The target is a bacterial sulfurtransferase of the TusA family.

Target sequence: MESETTATYDAGDMGCGELVVALSRRMRQLPPDAVLELITRDPGSIEDIPAWCRMRGYELTQMDRNSDTRAIHFWIRKR

Starting minibinder sequence: SPSESSLSDDERIALFRRFIEEAFGEEVARRLMRKLREEDLKEEAARAWRVYQEYGRANAFVAIDEVIEKYLQ

Predicted structure:
Amino acid sequence: MESETTATYDAGDMGCGELVVALSRRMRQLPPDAVLELITRDPGSIEDIPAWCRMRGYELTQMDRNSDTRAIHFWIRKR
Amino acid sequence: SPSESSLSDDERIALFRRFIEEAFGEEVARRLMRKLREEDLKEEAARAWRVYQEYGRANAFVAIDEVIEKYLQ
């Protein structure tokens, strides 16, 4: 999915609901079919982001974890 | 039905207020609770509770952020 990313949002160390609320607000600003790359370090995101995608009907196209940096990357298509 | 579905309207409203306070602060909770008419309050509290049960706490805060945007400026 390397060539499809429209925007990148690095959430830093945000956790809990702050992360998903911020993500939701950011996604509203993107056009239809945009692909957002989310970068987060909150381990709760592993459960919260896929749930958010199901709730919104967005497509979670890829998830990657980097154990060295603890960064978790999600690629999410707005439908 | 699961025990969660047996919550009264008053119990769901109390949880709704606590979620708003936790995620957005006491002043926002007071403003939103004052703004919502009783029938809308019951509906929004029930909706946030269903989101919490199905999608978890973080996503319930997303649902509440939308209610805040809808009813507060």

All structures and effects on binding described here were computed by a prediction model, and none was measured in a laboratory.

## Trial 1: position 23

The first replacement was A to L at position 23, in binder helix 2, where the alanine had no lasting contact with the target. The variant was predicted to bind worse, so the starting design remained the parent. L23 only grazed target V21, while binder F24 lost its packing against V21 and binder V51 came away from target M55. The leucine apparently disturbed more packing than it supplied.

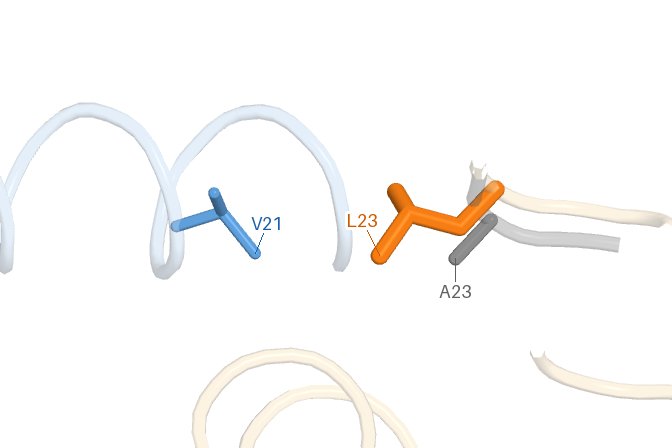
A to L at position 23 beside target V21, with the old side chain in gray, the new one in orange and the target in blue. Throughout, dashed lines are the polar contacts of just the one model drawn; the text follows the consensus of the predictions, so the two can differ.

## Trial 2: position 35

K to R at position 35 changed a helix 3 residue that did not engage the target. The predicted interaction was about as strong as the parent's, and the parent was kept. The arginine found no partner either, so this was probably just one positive charge exchanged for another outside the interface.

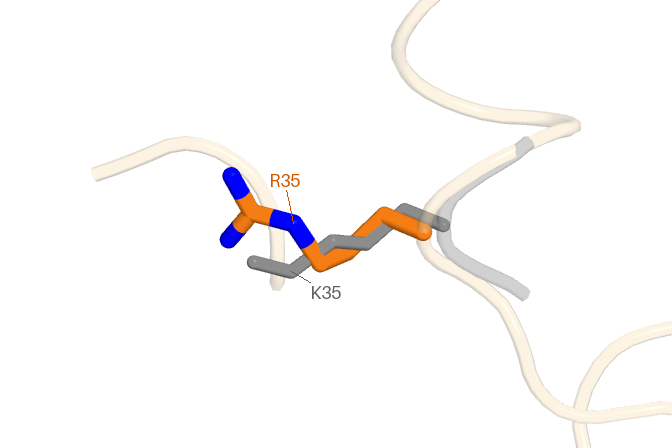
K to R at position 35, with no target residue near enough to show.

## Trial 3: positions 55, 61 and 66

This trial combined Y to E at position 55, F to T at position 61 and E to K at position 66. Binder Y55, in helix 4, had rested against target A51, R54 and M55. In helix 5, F61 had covered target G17, and E66 had formed a salt bridge with target R56.

The variant looked like a far worse binder in the prediction and was dropped. It could not be placed reliably on the target. Losing two aromatic rings and pointing a lysine toward an arginine were both plausible causes.

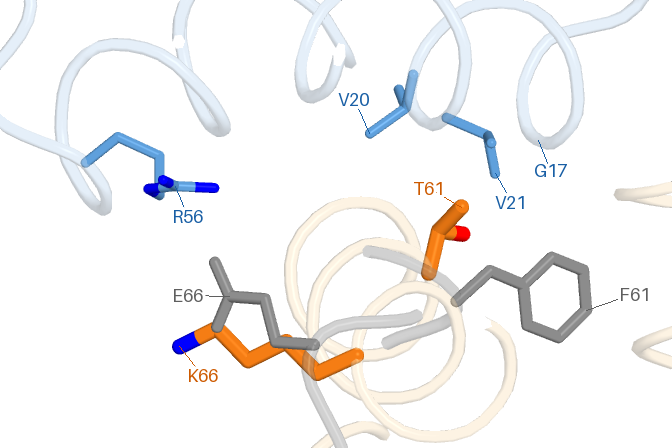
F to T at position 61 and E to K at position 66, with target G17, V20, V21 and R56.

## Trial 4: positions 58, 61 and 65

Helix 5 received A to K at position 58, F to Y at position 61 and D to Q at position 65. Binder A58 had touched target V20, F61 had lain on target G17, and D65 had met target V21 while forming salt bridges with R25 and R28.

These replacements left the modelled hold far looser, with no dependable binding geometry, and the parent stayed. The glutamine gave up a charge and the lysine added one beside a hydrophobic residue, though neither could be blamed individually.

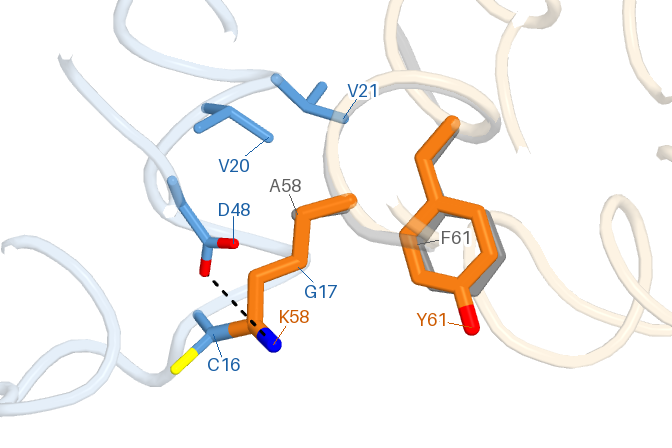
A to K at position 58 and F to Y at position 61, with target C16, G17, V20, V21 and D48.

## Trial 5: positions 5, 16 and 67

S to D at position 5, F to M at position 16 and V to I at position 67 altered helices 1, 2 and 5, all at sites without regular target contact. Predicted affinity fell below the parent's, and the set was discarded. The new residues also stayed off the target, but binder V51 lost its contact with target M55. A shift in the binder's internal packing was possible, although the contacts did not establish a cause.

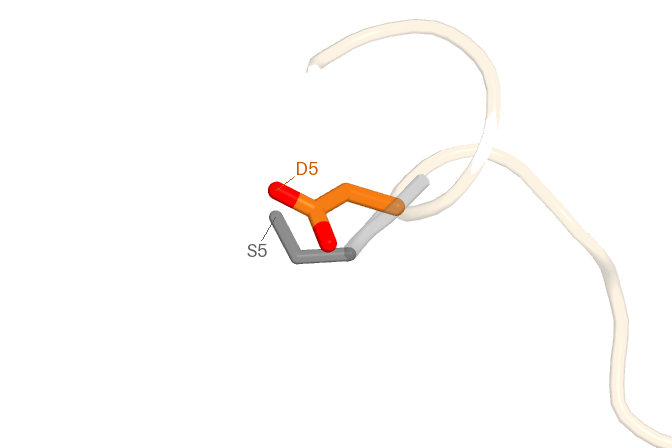
S to D at position 5, with no target residue within drawing range.

## Trial 6: positions 37, 59 and 66

Next came R to N at position 37, in a loop, with N to M at position 59 and E to D at position 66, in helix 5. Binder R37 had no target partner. N59 had hydrogen bonded to the backbone of target D48 and touched W52 and M55, while E66 had paired with target R56.

This design was predicted to bind better and became the parent, with all three replacements carried forward. Binder M59 gave up the hydrogen bond but spread across target V20, D48, A51, W52 and M55, and D66 formed salt bridges with both target R28 and R56. Binder V51, Y55 and A58 lost their packing against target M55, R54 and V20, respectively. Fuller coverage of a largely hydrophobic patch, the added charge pairing, or both may have outweighed those losses.

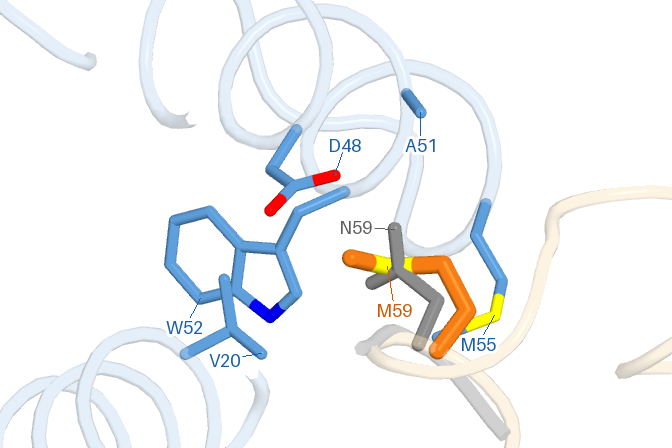
N to M at position 59, with target V20, D48, A51, W52 and M55.

## Trial 7: position 62

V to E at position 62 changed a helix 5 residue nestled among target V20, V21, W52 and M55. The computed interaction was far weaker than the parent's, so valine stayed. The glutamate still touched target V20, hydrogen bonded to S24 and W52, and formed a salt bridge with R56, but it lost V21 and M55. The new polar bonds probably could not repay the cost of stripping water from a carboxylate in such a greasy site.

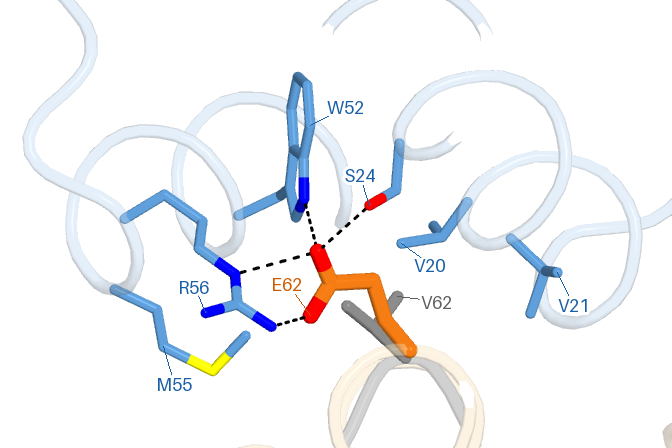
V to E at position 62, with target V20, V21, S24, W52, M55 and R56.

## Trial 8: position 66

D to W at position 66 replaced the aspartate that paired with target R28 and R56. In the model, the variant looked like a much poorer binder, and it was set aside. The tryptophan lay against the same arginines, but both salt bridges were gone. This suggested that contact with a large ring was no substitute for a negative charge here.

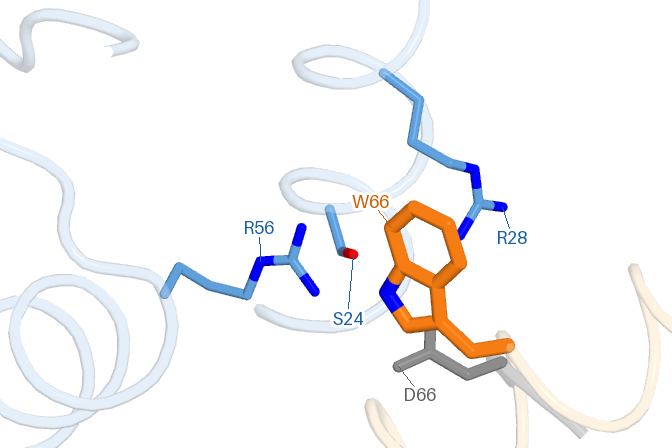
D to W at position 66, with target S24, R28 and R56.

## Trial 9: positions 29, 43 and 59

The replacements were A to L at position 29, E to R at position 43 and M to P at position 59. The first two sites, in helices 3 and 4, lay outside the interface, whereas M59 had spanned target V20, D48, A51, W52 and M55.

The predicted hold was looser, and the parent was retained. Binder L29 and R43 stayed clear of the target. P59 kept target A51, W52 and M55 but lost V20 and D48, which binder A58 picked up, and binder Y55 regained target R54. Proline's shorter reach and rigid backbone were likely suspects, though it was not tested alone.

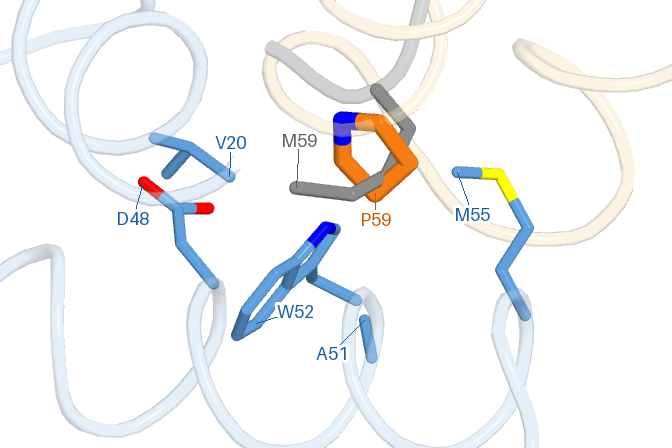
M to P at position 59, with target V20, D48, A51, W52 and M55.

## Trial 10: position 55

Y to R at position 55 exchanged the helix 4 tyrosine that leaned on target M55. Computed affinity stood far below the parent's, and the tyrosine was kept. The complex was too uncertain for new contacts to be read. Arginine may have been a poor partner for the methionine, and it may also have been repelled by the target's nearby R54 and R56.

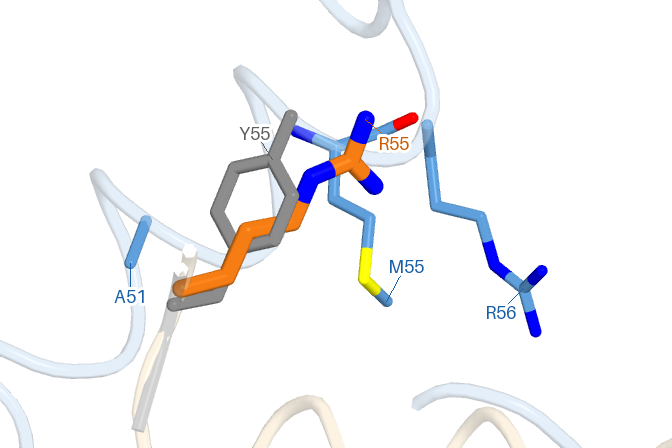
Y to R at position 55, overlaid on the parent's pose, with target A51, M55 and R56.

## Trial 11: position 65

D to N at position 65 altered the residue that lay against target V21 and R25 and formed salt bridges with R25 and R28. The variant was predicted to bind far worse and was not kept. N65 still touched target V21 and hydrogen bonded to R25, but neither salt bridge survived. Because asparagine is nearly the same size and shape as aspartate, this pointed strongly to the charge as the important feature.

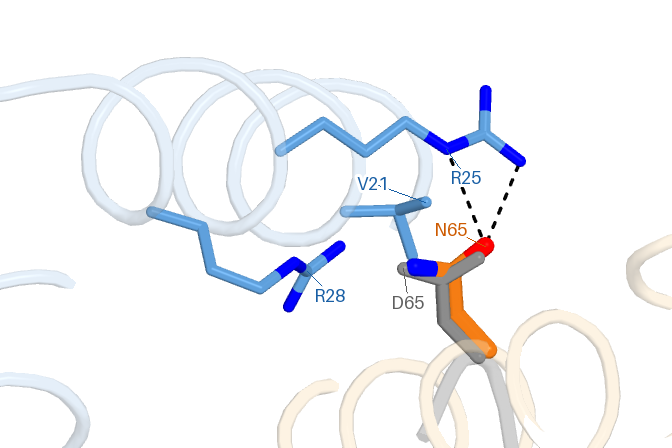
D to N at position 65, with target V21, R25 and R28.

## Trial 12: positions 51, 61 and 66

V to A at position 51, in helix 4, came with F to L at position 61 and D to T at position 66. Binder V51 had only brushed target M55, F61 had covered target G17, and D66 had bridged target R28 and R56.

The modelled interaction became far weaker, with no trustworthy placement, and the parent stood. Losing the charge at position 66 may have hurt, as with tryptophan. Leucine may also have covered the exposed backbone at a glycine less well than a flat ring did.

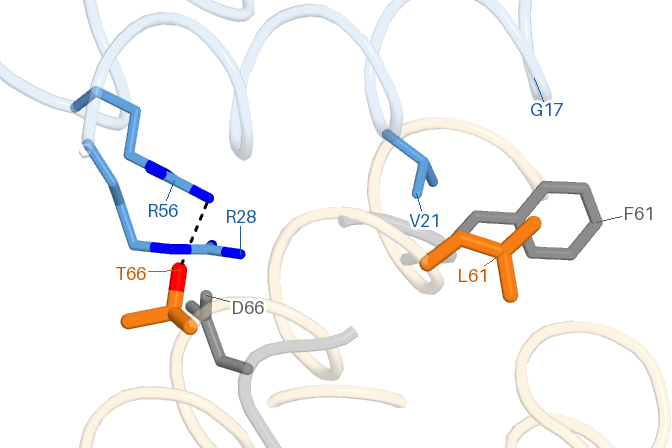
D to T at position 66 and F to L at position 61, with target G17, V21, R28 and R56.

## Trial 13: positions 24, 66 and 69

This trial made F to A at position 24, D to E at position 66 and E to R at position 69. Binder F24, in helix 2, had sat against target V21. D66 had paired with target R28 and R56, and E69, further along helix 5, had just reached R28.

The variant looked like a far worse binder computationally, gave no reliable complex and was dropped. Glutamate at position 66 had supported a salt bridge in the starting design, so it seemed unlikely to explain everything. The missing ring and a positive charge facing target R28 were other plausible contributors.

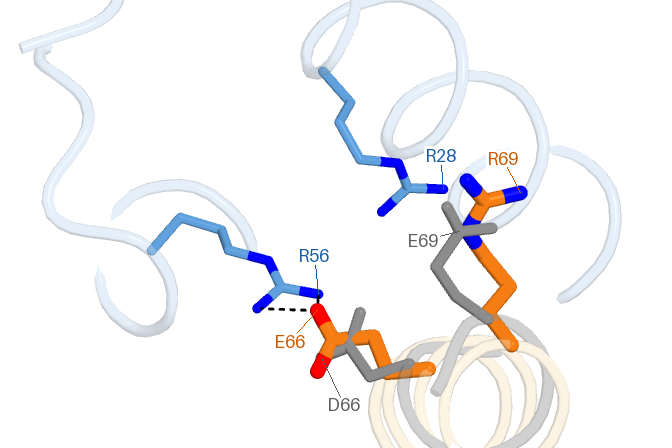
D to E at position 66 and E to R at position 69, with target R28 and R56.

## Trial 14: positions 3, 59 and 70

S to D at position 3 and K to E at position 70 accompanied M to P at position 59. Binder S3, in helix 1, and K70, in helix 5, had no consistent target contacts, while M59 had covered target V20, D48, A51, W52 and M55.

The expected hold was looser than the parent's, and nothing was carried forward. Neither new acid engaged the target. As in trial 9, P59 ceded target V20 and D48 to binder A58, and binder Y55 reached target R54. The same result with different companions strengthened the case against proline.

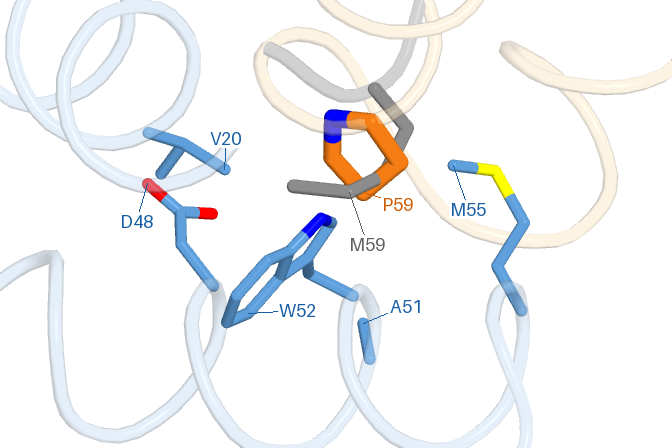
M to P at position 59, shown among target V20, D48, A51, W52 and M55.

## Trial 15: positions 24, 61 and 65

F to M at position 24 was combined with F to Y at position 61 and D to K at position 65. The two rings had rested on target V21 and G17, respectively, and D65 had touched target V21 and paired with R25 and R28.

Predicted affinity was far below the parent's, no arrangement could be trusted, and the variant was discarded. Since merely neutralizing position 65 had been costly, reversing its charge could have been enough. The effects of the other two replacements remained unresolved.

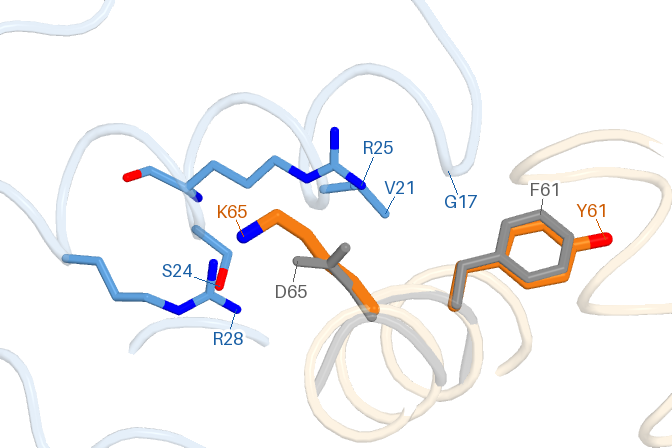
D to K at position 65 and F to Y at position 61, overlaid on the parent's pose, with target G17, V21, S24, R25 and R28.

## Trial 16: position 23

A to L at position 23 was applied to the current parent, whose alanine still had no lasting target contact. The variant was predicted to bind better and became the new parent. L23 settled against target G17, E18 and V21, binder F24 kept its contact with V21, and binder Y55 regained target R54.

In trial 1, the same leucine had barely reached the target and had cost F24 its contact. The replacements from trial 6 may have shifted how the binder sat, letting both side chains pack together.

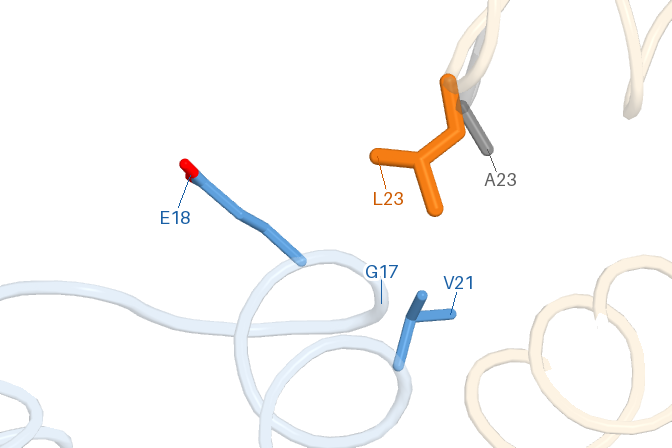
A to L at position 23, with target G17, E18 and V21.

## Trial 17: position 62

V to G at position 62 changed the valine seated against target V20, V21, W52 and M55. The predicted interaction was far weaker, and the parent was kept. No credible binding geometry emerged. Glycine probably left a gap in the hydrophobic contact, and its flexibility may also have destabilized helix 5.

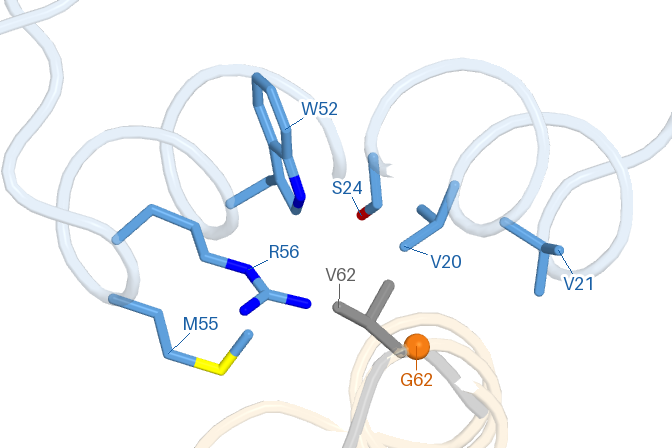
V to G at position 62, with target V20, V21, S24, W52, M55 and R56.

## Trial 18: position 5

S to D at position 5 was made alone, at a helix 1 site without a target partner. Computed affinity was roughly level with the parent's, and serine stayed. The aspartate did not engage the target either. This suggested that the loss in trial 5 had come from position 16, position 67 or both, although the parent had changed since then.

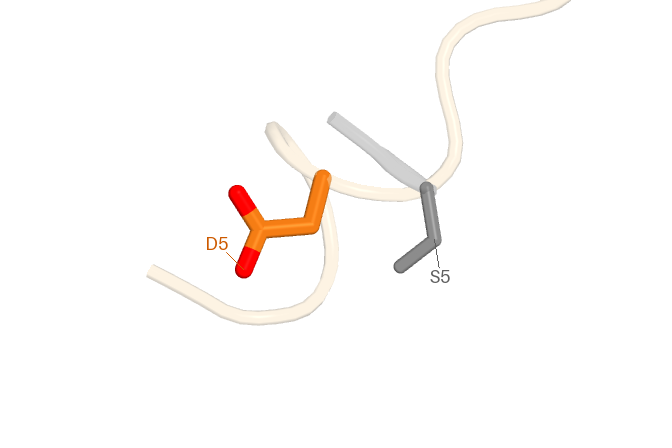
S to D at position 5, with no target residue close enough to appear.

## The best design and what the predictions favored

The best design came from trial 16 and was predicted to bind far better than the start, with a confidently modelled interface. It carried A to L at position 23, R to N at position 37, N to M at position 59 and E to D at position 66.

Final sequence: SPSESSLSDDERIALFRRFIEELFGEEVARRLMRKLNEEDLKEEAARAWRVYQEYGRAMAFVAIDDVIEKYLQ

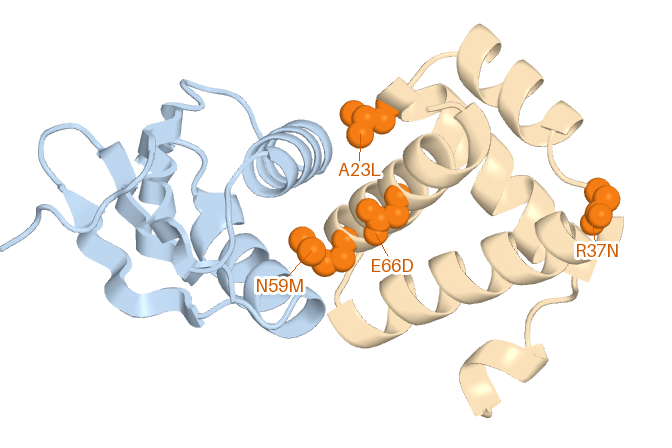
The whole final complex, with the target in pale blue, the binder in pale orange and the side chains that differ from the start as orange spheres.

The predictions favored hydrophobic cover for the target patch around V20, V21, W52 and M55, supplied by binder V62 and M59, with Y55 alongside on target R54 and M55. Binder F24 and F61 covered target V21 and G17, though neither was tested alone. Leucine at position 23 extended that cover, but helped only once the trial 6 replacements were present.

They also favored negative charge facing target R25, R28 and R56, carried by aspartates at binder positions 65 and 66, with E69 beside R28. Changes confined to sites outside the interface brought no predicted gain. On this evidence, the things to avoid were neutral or positive residues at binder positions 65 and 66, a charge or a gap at 62, arginine at 55, and probably proline at 59.